Student: The target is the addiction module toxin RelE from Nanoarchaeota: MFTIEYTDKVNKFLDKVKNRDPILYKSIVRKIEQIEESPYRFKPLRYDLKHYRRVHVKEPFVLVYKIDEKNRKIIIIDIDHHDKIYKKRFE

The starting antibody Fv is: VH: QVQLQQSGPELVRPGASVKMSCKASGYDFLAFLLHWVKQRPGQALEWIGMIDPDEGETTLNQKFRGKATLNVDKSSNTAYMQLSSLTSEDSAVYYCARRKRARAYWGQGTTLTVSS VL: DIQMTQSPASLSASVGETVTITCRASENIVALLTWYQQKQGKSPQLLVYNADNLGEGVPSRFSGSGSGTQFSLKINSLQPEDFGGYFCQHRYSPPTTFGGGTKLEVK

Predicted complex (target, then binder):
């Protein structure tokens, strides 16, 4: 069974936006439901990072997640402005 | 309680188009993908495609590109599927469905009969 | 596209018997496979999700197993209500295709 985990960075972001931007918060929650339903439907972040997937949430934000097949986990890695996401390095 | 209520049976002529509906209730309609599935009598289920009701983005099985068009009306929590250029091969029961973990919710099906 | 090959296409069995139905995926789908039961004239109903987790309210005589490309649904001690259609579907990536189905009939 796939479980959904959140990095500390994502937890802090969600806590911040829950009340400050409820529309963004709802968009994120909705995308997480879609990720759980079909984890491999969204595109890889980059060709060489096929374990990392990305999905657009409320403009201009992008959600990045990783699928850990061995441990049956989906890890929500980061939520940030799309310009910043594409500058980051992920392992 | 989650419910998907589909529109009633359709009897149409070849070459026409038909639009069928799937009204959702009991859950956040915008949070879940909605799938459409075809089943001809005595045959296997065929996945037609899905729609993200929040963004309107669709993904279609290649077999149904040009045949099926998926839309939603957010204000009424209703999904629509239009089938064009109908032939006898389009005669089937059509389902809408959504899924979450231990549960799957299917509409009751819409029967389409294409008859000259 | 990922193809799902389901076998057998039809199966005759008696009440009390144990039967096994299989699905094979053309590509590795991890464990992202769902089993459905469909009785004549009705919508499909979920039996097993993620290959081996029972759906809500599903009797324990049903069990699923497998990962990667090979999956099975086992029905222990068949009951009269178990006769009907059975389908697998993967949920790995679109198109989320179905197996060809198995018709389970009383012998």
């Amino acid at each position: 069974m796939f479980t959904i985990e959140y990095t500390d960075k994502v937890n802090k972001f969600l806590d911040k936006v829950k009340n400050r931007d409820p529309i963004l918060y709802k968009s994120i929650v909705r995308k997480i439901e879609q990720i759980e339903e079909s984890p491999y439907r969204f595109k890889p972040l980059r060709y060489d990072l096929k374990h990392y997937r990305r999905v657009h949430v409320k403009e201009p934000f992008v959600l990045v997640y990783k699928i850990d097949e061995k441990n049956r986990k989906i890890i929500i890695i980061d939520i940030d402005h799309h310009d910043k996401i594409y500058k980051k390095r992920f392992e | 309680q989650v419910q998907l209520q589909q529109s009633g049976p359709e009897l149409v002529r070849p070459g026409a188009s038909v639009k069928m509906s799937c009204k959702a209730s009991g859950y956040d309609f915008l949070a879940f993908l909605l799938h459409w599935v075809k089943q001809r009598p005595g045959q296997a289920l065929e996945w037609i495609g899905m729609i993200d009701p929040d963004e309107g983005e669709t993904t279609l099985n290649q077999k149904f590109r040009g045949k099926a068009t998926l839309n939603v009306d957010k204000s009424s929590n209703t999904a629509y599927m239009q089938l064009s250029s109908l032939t006898s091969e389009d005669s089937a029961v059509y389902y809408c469905a959504r899924r979450k973990r231990a549960r799957a919710y299917w509409g009751q099906g819409t029967t389409l009969t294409v008859s000259s | 596209d990922i193809q799902m090959t389901q076998s057998p296409a039809s199966l005759s069995a008696s009440v009390g018997e144990t039967v096994t139905i299989t699905c094979r995926a053309s590509e590795n789908i991890v464990a992202l496979l769902t089993w459905y039961q469909q009785k004549q004239g009705k919508s499909p109903q979920l039996l097993v999700y993620n290959a081996d987790n029972l759906g809500e309210g599903v009797p324990s005589r049903f069990s699923g197993s497998g990962s990667g490309t090979q999956f099975s649904l086992k029905i222990n001690s068949l009951q009269p209500e178990d006769f009907g259609g059975y389908f697998c579907q993967h949920r790995y990536s679109p198109p989320t295709t179905f197996g060809g189905g198995t018709k389970l009939e009383v012998k």

Structures and binding effects here are all computed, with outcomes judged by a model's interface score rather than by measurement.

Numbering each chain sequentially, with H: for heavy, L: for light and no prefix for the target, what does L:L32I do?

Tutor: Predicted affinity falls. L:L32 rests against F2, P39 and Y40, whereas the isoleucine design has no reliable pose. Branching nearer the backbone may fit that nonpolar patch poorly.

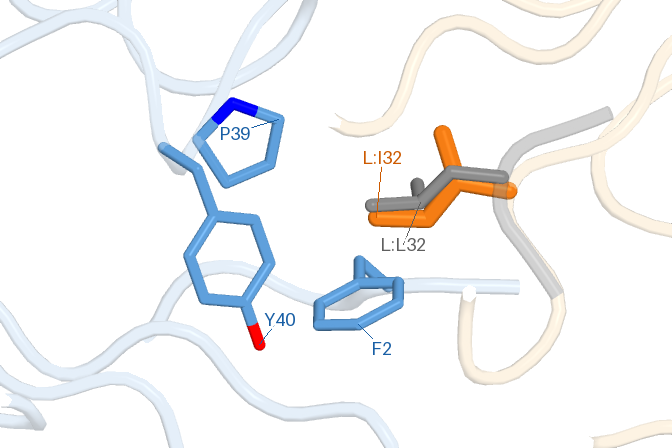
L:L32I beside F2, P39 and Y40, with the old side chain gray, the new one orange and target residues blue. Throughout, dashed lines are the polar contacts of just the one model drawn; some don't hold up in repeat predictions, and the text doesn't count them.

Student: What about H:E55D, H:R99N and H:R101H?

Tutor: This design is inferior by the score. The original residues form salt bridges with K31, E37 and E36, respectively. Losing two arginines facing glutamates plausibly hurts, but the new pose is too uncertain to tell.

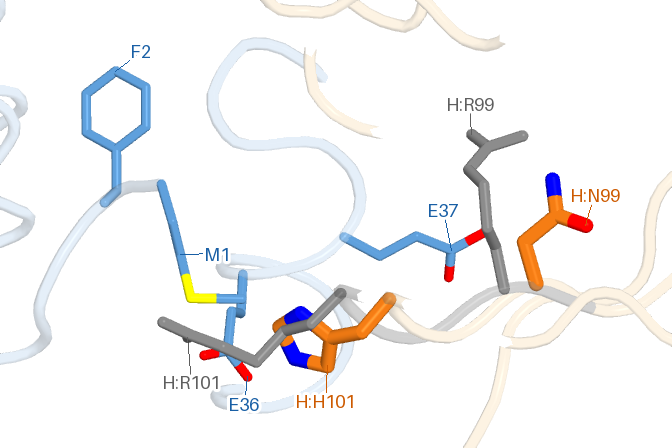
H:R101H and H:R99N with M1, F2, E36 and E37.

Student: And L:T96H?

Tutor: Predicted affinity rises, making this the working design. Threonine has no steady contact, while the longer histidine reaches S38, packing against it and forming a hydrogen bond. Elsewhere some contacts go, but salt bridges appear from H:E57 to R41 and L:R91 to E36.

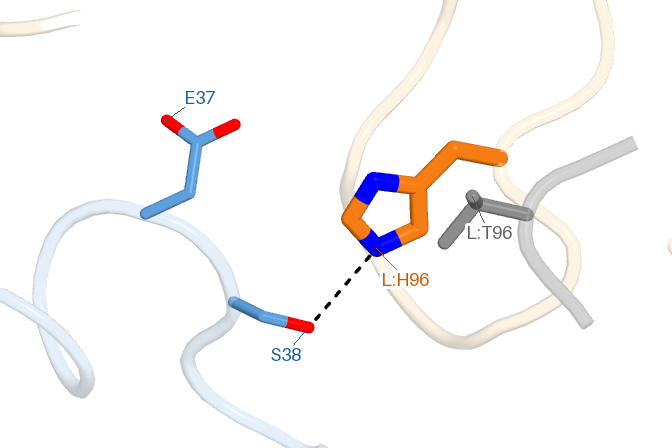
L:T96H with E37 and S38.

Student: How do H:L30M, H:F32G and H:T59H fare?

Tutor: They are about level by the score, so none is kept. H:M30 still lies against R30 and adds a backbone hydrogen bond to Q34, and H:H59 packs against R41. Glycine gives up the ring's packing on E33, and H:R99 loses its bridge to E37. Gains and losses may cancel.

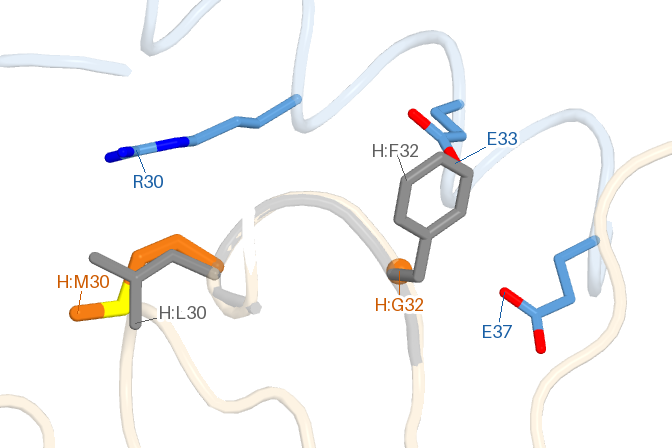
H:L30M and H:F32G with R30, E33 and E37.

Student: What does H:E57D do alone?

Tutor: Predicted affinity holds steady, and the working design stands. The shorter acid trades a salt bridge with R41 for a backbone hydrogen bond, apparently an even exchange.

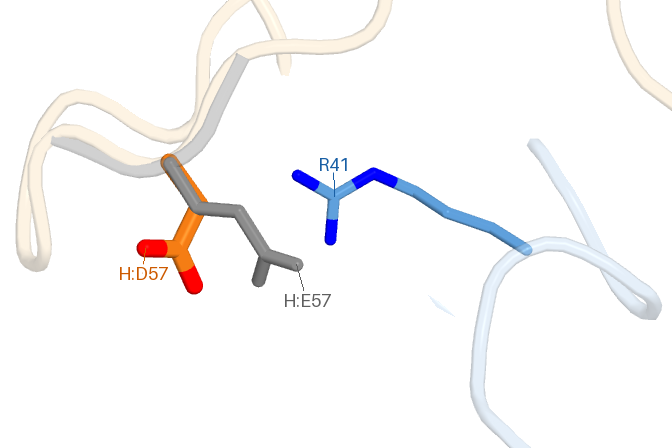
H:E57D with R41.

Student: Suppose H:E57D comes with H:A31D and H:A104S?

Tutor: That design is far superior by the score, and all three carry forward. H:A31 merely packs against R30, but aspartate pairs with both K26 and R30. H:D57 only grazes R41, and position H:104 has no steady contact either way. Matching the helix's positive charges is the likeliest explanation, though H:A31D is not tested alone.

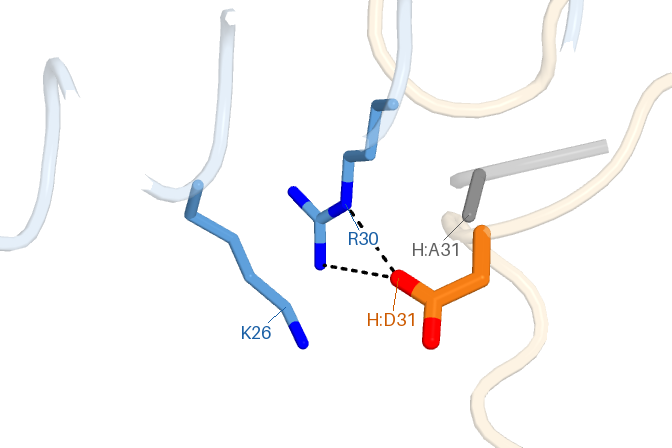
H:A31D with K26 and R30.

Student: What happens with H:D31Y, H:L33M, L:D52E and L:P94L?

Tutor: Predicted affinity falls sharply. No dependable pose emerges, so the cause is unclear. Tyrosine cannot replace the salt bridges of H:D31, and the changes also affect H:L33, which lies against Q34, E37 and R41, and L:P94, which meets R41.

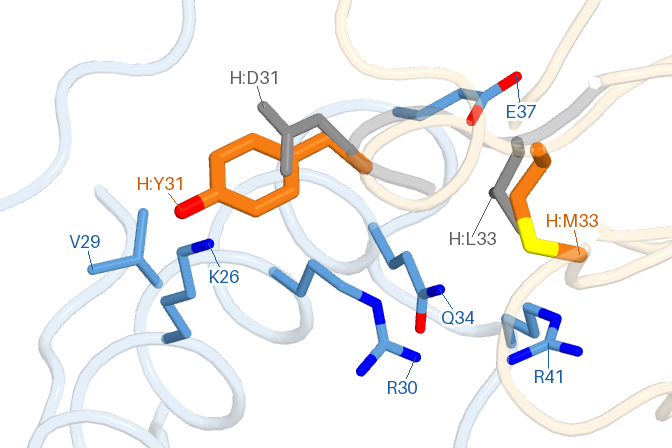
H:L33M and H:D31Y with K26, R30, Q34, E37 and R41.

Student: And H:D31E, H:R99K, L:R91F and L:Y92L?

Tutor: The result is far inferior by the score. H:E31 keeps the charge but loses K26 and R30, landing near the like-charged E33. H:K99 loses the bridges to E36 and E37, and L:F91 the one to E36. L:L92 keeps Y40 but gives up K50 and E69. The lost charge pairs may together account for it.

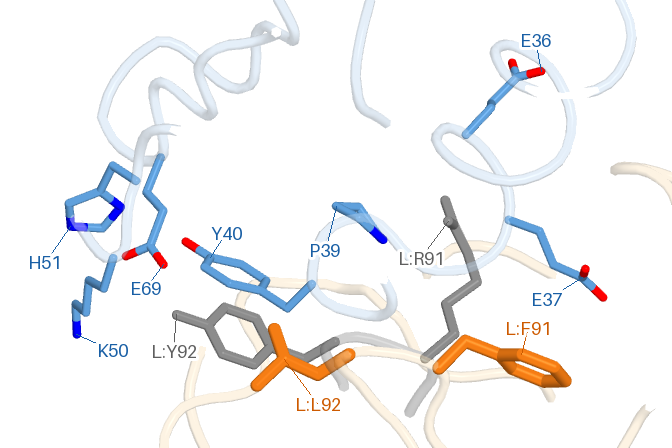
L:Y92L and L:R91F with E36, E37, Y40, K50 and E69.

Student: What about H:D31S, L:V30T and L:R91N?

Tutor: Predicted affinity falls steeply. Serine only brushes R30, and the more polar L:T30 loses the F2 ring. L:N91 trades its E36 bridge for hydrogen bonds to E37 and S38, while H:R99 loses both bridges. Every design replacing H:D31 fares badly, which suggests it matters, although other changes always accompany it.

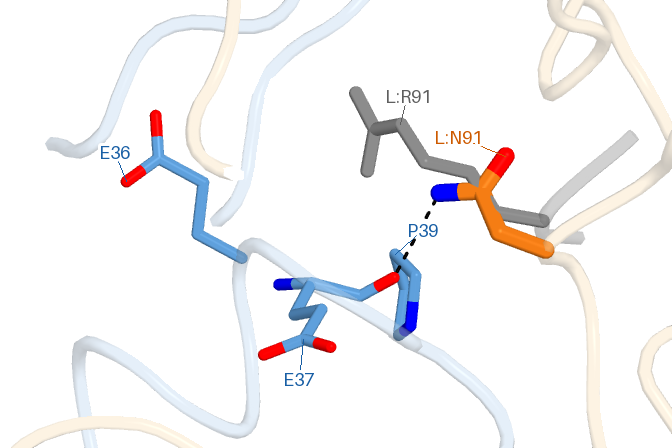
L:R91N with E36, E37 and P39.

Student: How about H:E55D, L:A31G, L:R91N and L:Y92L?

Tutor: This is superior by the score and becomes the working design. H:D55 keeps the K31 bridge, while L:G31 leaves R72. L:N91 bonds to the backbone of E37 instead of pairing with E36. L:L92 gives up K50 and E69 but packs against Y40 and bonds to it backbone to backbone. H:D31 loses K26, and L:N50 gains M1.

No single change can take the credit. Three appear earlier in inferior designs, so a combination's result need not apply to each member.

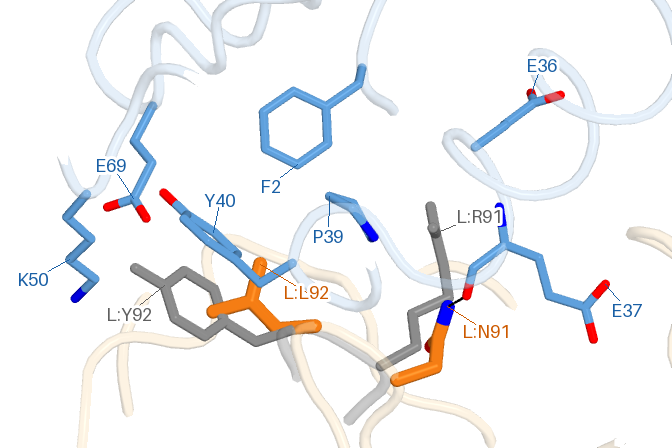
L:Y92L and L:R91N with E36, E37, Y40, K50 and E69.

Student: What do H:L30F, H:D57K and L:P94V do?

Tutor: Predicted affinity falls a long way. H:D57 now holds R41 by a salt bridge and a backbone hydrogen bond; lysine loses both and brings a like charge. L:V94 also slips from R41, and H:F30 swaps packing on R30 for a backbone hydrogen bond. Loosening the hold on R41 probably contributes.

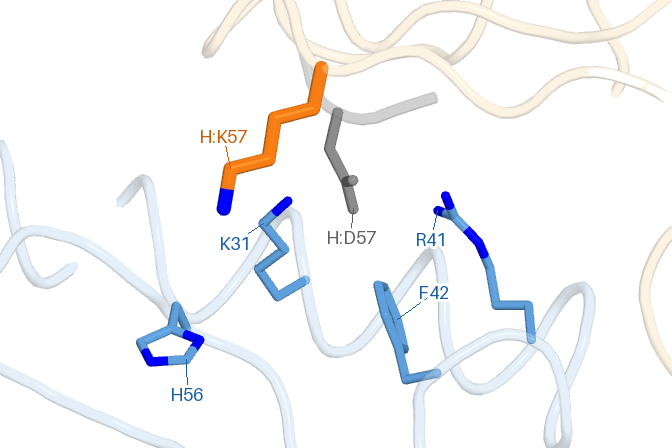
H:D57K with K31, R41, F42 and H56.

Student: And H:D28E, H:M50F and L:V30I?

Tutor: By the score, the design is inferior. The longer H:E28 loses the R30 bridge. H:F50 still packs against R41, but H:D57 and H:T59 lose their hydrogen bonds to it. L:I30 keeps F2 and E69, exchanging R72 for Y40. The losses at the two arginines may be responsible.

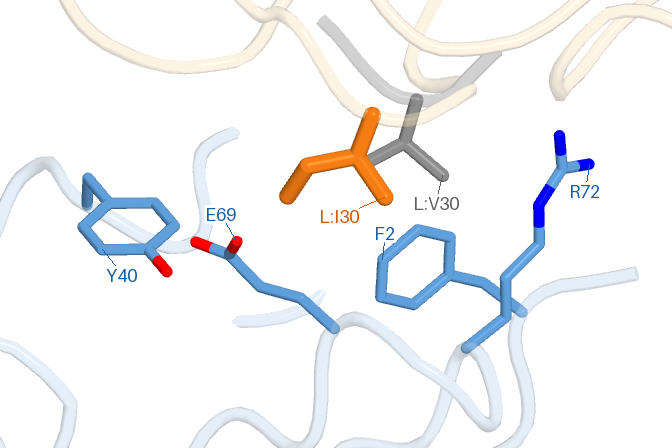
L:V30I with F2, Y40, E69 and R72.

Student: What about H:D52S, H:T58S and L:N91H?

Tutor: Predicted affinity is essentially unchanged, so the working design stays. H:S52 loses the K31 bridge but still bonds to Q34, L:H91 preserves the bond to the E37 backbone, and position H:58 hardly meets R41 either way. That bridge seems dispensable, perhaps because H:D55 also pairs with K31.

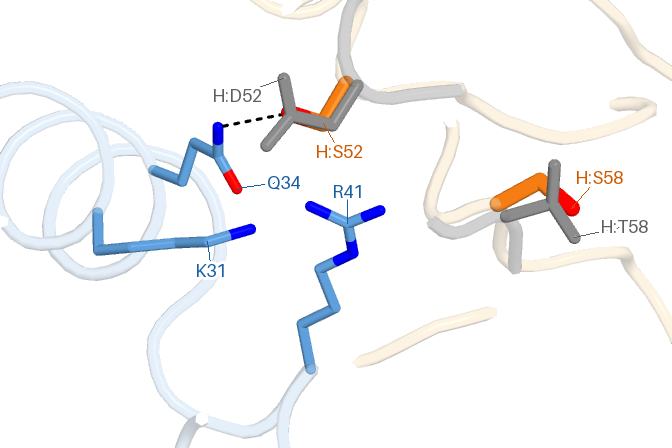
H:D52S and H:T58S with K31, Q34 and R41.

Student: What does L:H96F do?

Tutor: It is inferior by the score. Phenylalanine keeps a ring but cannot make histidine's hydrogen bond to S38, and H:H35 loses its bond to E37. Given the threonine result too, this site appears to need both reach and polarity.

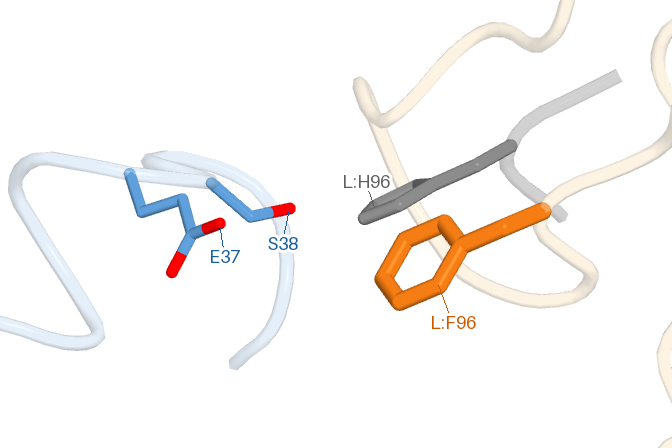
L:H96F with E37 and S38.

Student: And H:D52E, H:D57E, L:V30T and L:L32A?

Tutor: Predicted affinity falls markedly. H:E52 keeps K31 and Q34 and adds a bridge to R41, but H:E57 loses that arginine. L:T30 leaves F2 and R72, and the small L:A32 reaches neither F2 nor P39. Uncovering this nonpolar patch is a plausible cause, though not an isolated one.

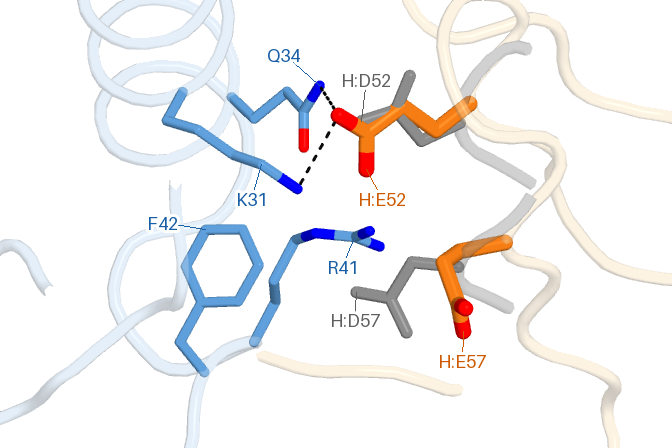
H:D52E and H:D57E with K31, Q34, R41 and F42.

Student: Which design is best overall?

Tutor: The one carrying H:A31D, H:E55D, H:E57D, H:A104S, L:A31G, L:R91N, L:Y92L and L:T96H. It is far superior to the start by the score, with a confidently predicted interface: VH: QVQLQQSGPELVRPGASVKMSCKASGYDFLDFLLHWVKQRPGQALEWIGMIDPDDGDTTLNQKFRGKATLNVDKSSNTAYMQLSSLTSEDSAVYYCARRKRARSYWGQGTTLTVSS VL: DIQMTQSPASLSASVGETVTITCRASENIVGLLTWYQQKQGKSPQLLVYNADNLGEGVPSRFSGSGSGTQFSLKINSLQPEDFGGYFCQHNLSPPHTFGGGTKLEVK

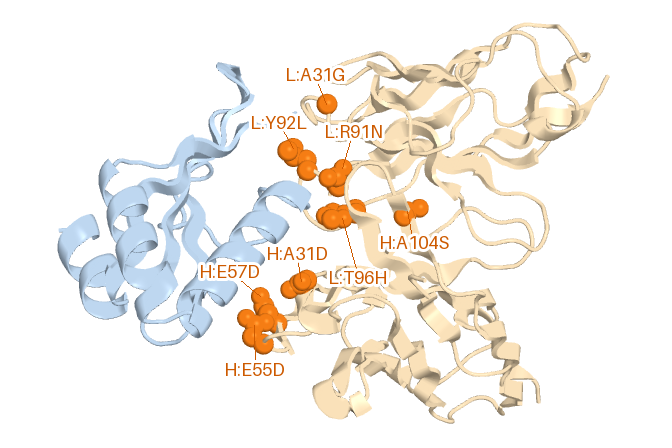
The final complex, with the target pale blue, the binder pale orange and changed side chains as orange spheres.

Student: What does this target want from a binder?

Tutor: The predictions favor acids facing its basic residues: aspartates at H:28, H:31 and H:54 around R30, and acids at H:55 for K31 and H:57 for R41. H:R101 supplies the opposite charge for E36.

They also favor nonpolar side chains at L:30 and L:32 over F2 and P39, leucine at L:92 against Y40, a hydrogen-bonding residue at L:91 for the E37 backbone, and histidine at L:96 for S38.

Single changes argue against isoleucine at L:32 and phenylalanine or threonine at L:96. Combined changes suggest, less firmly, avoiding longer acids at H:28 and H:31, a positive charge at H:57, and small or polar residues over F2.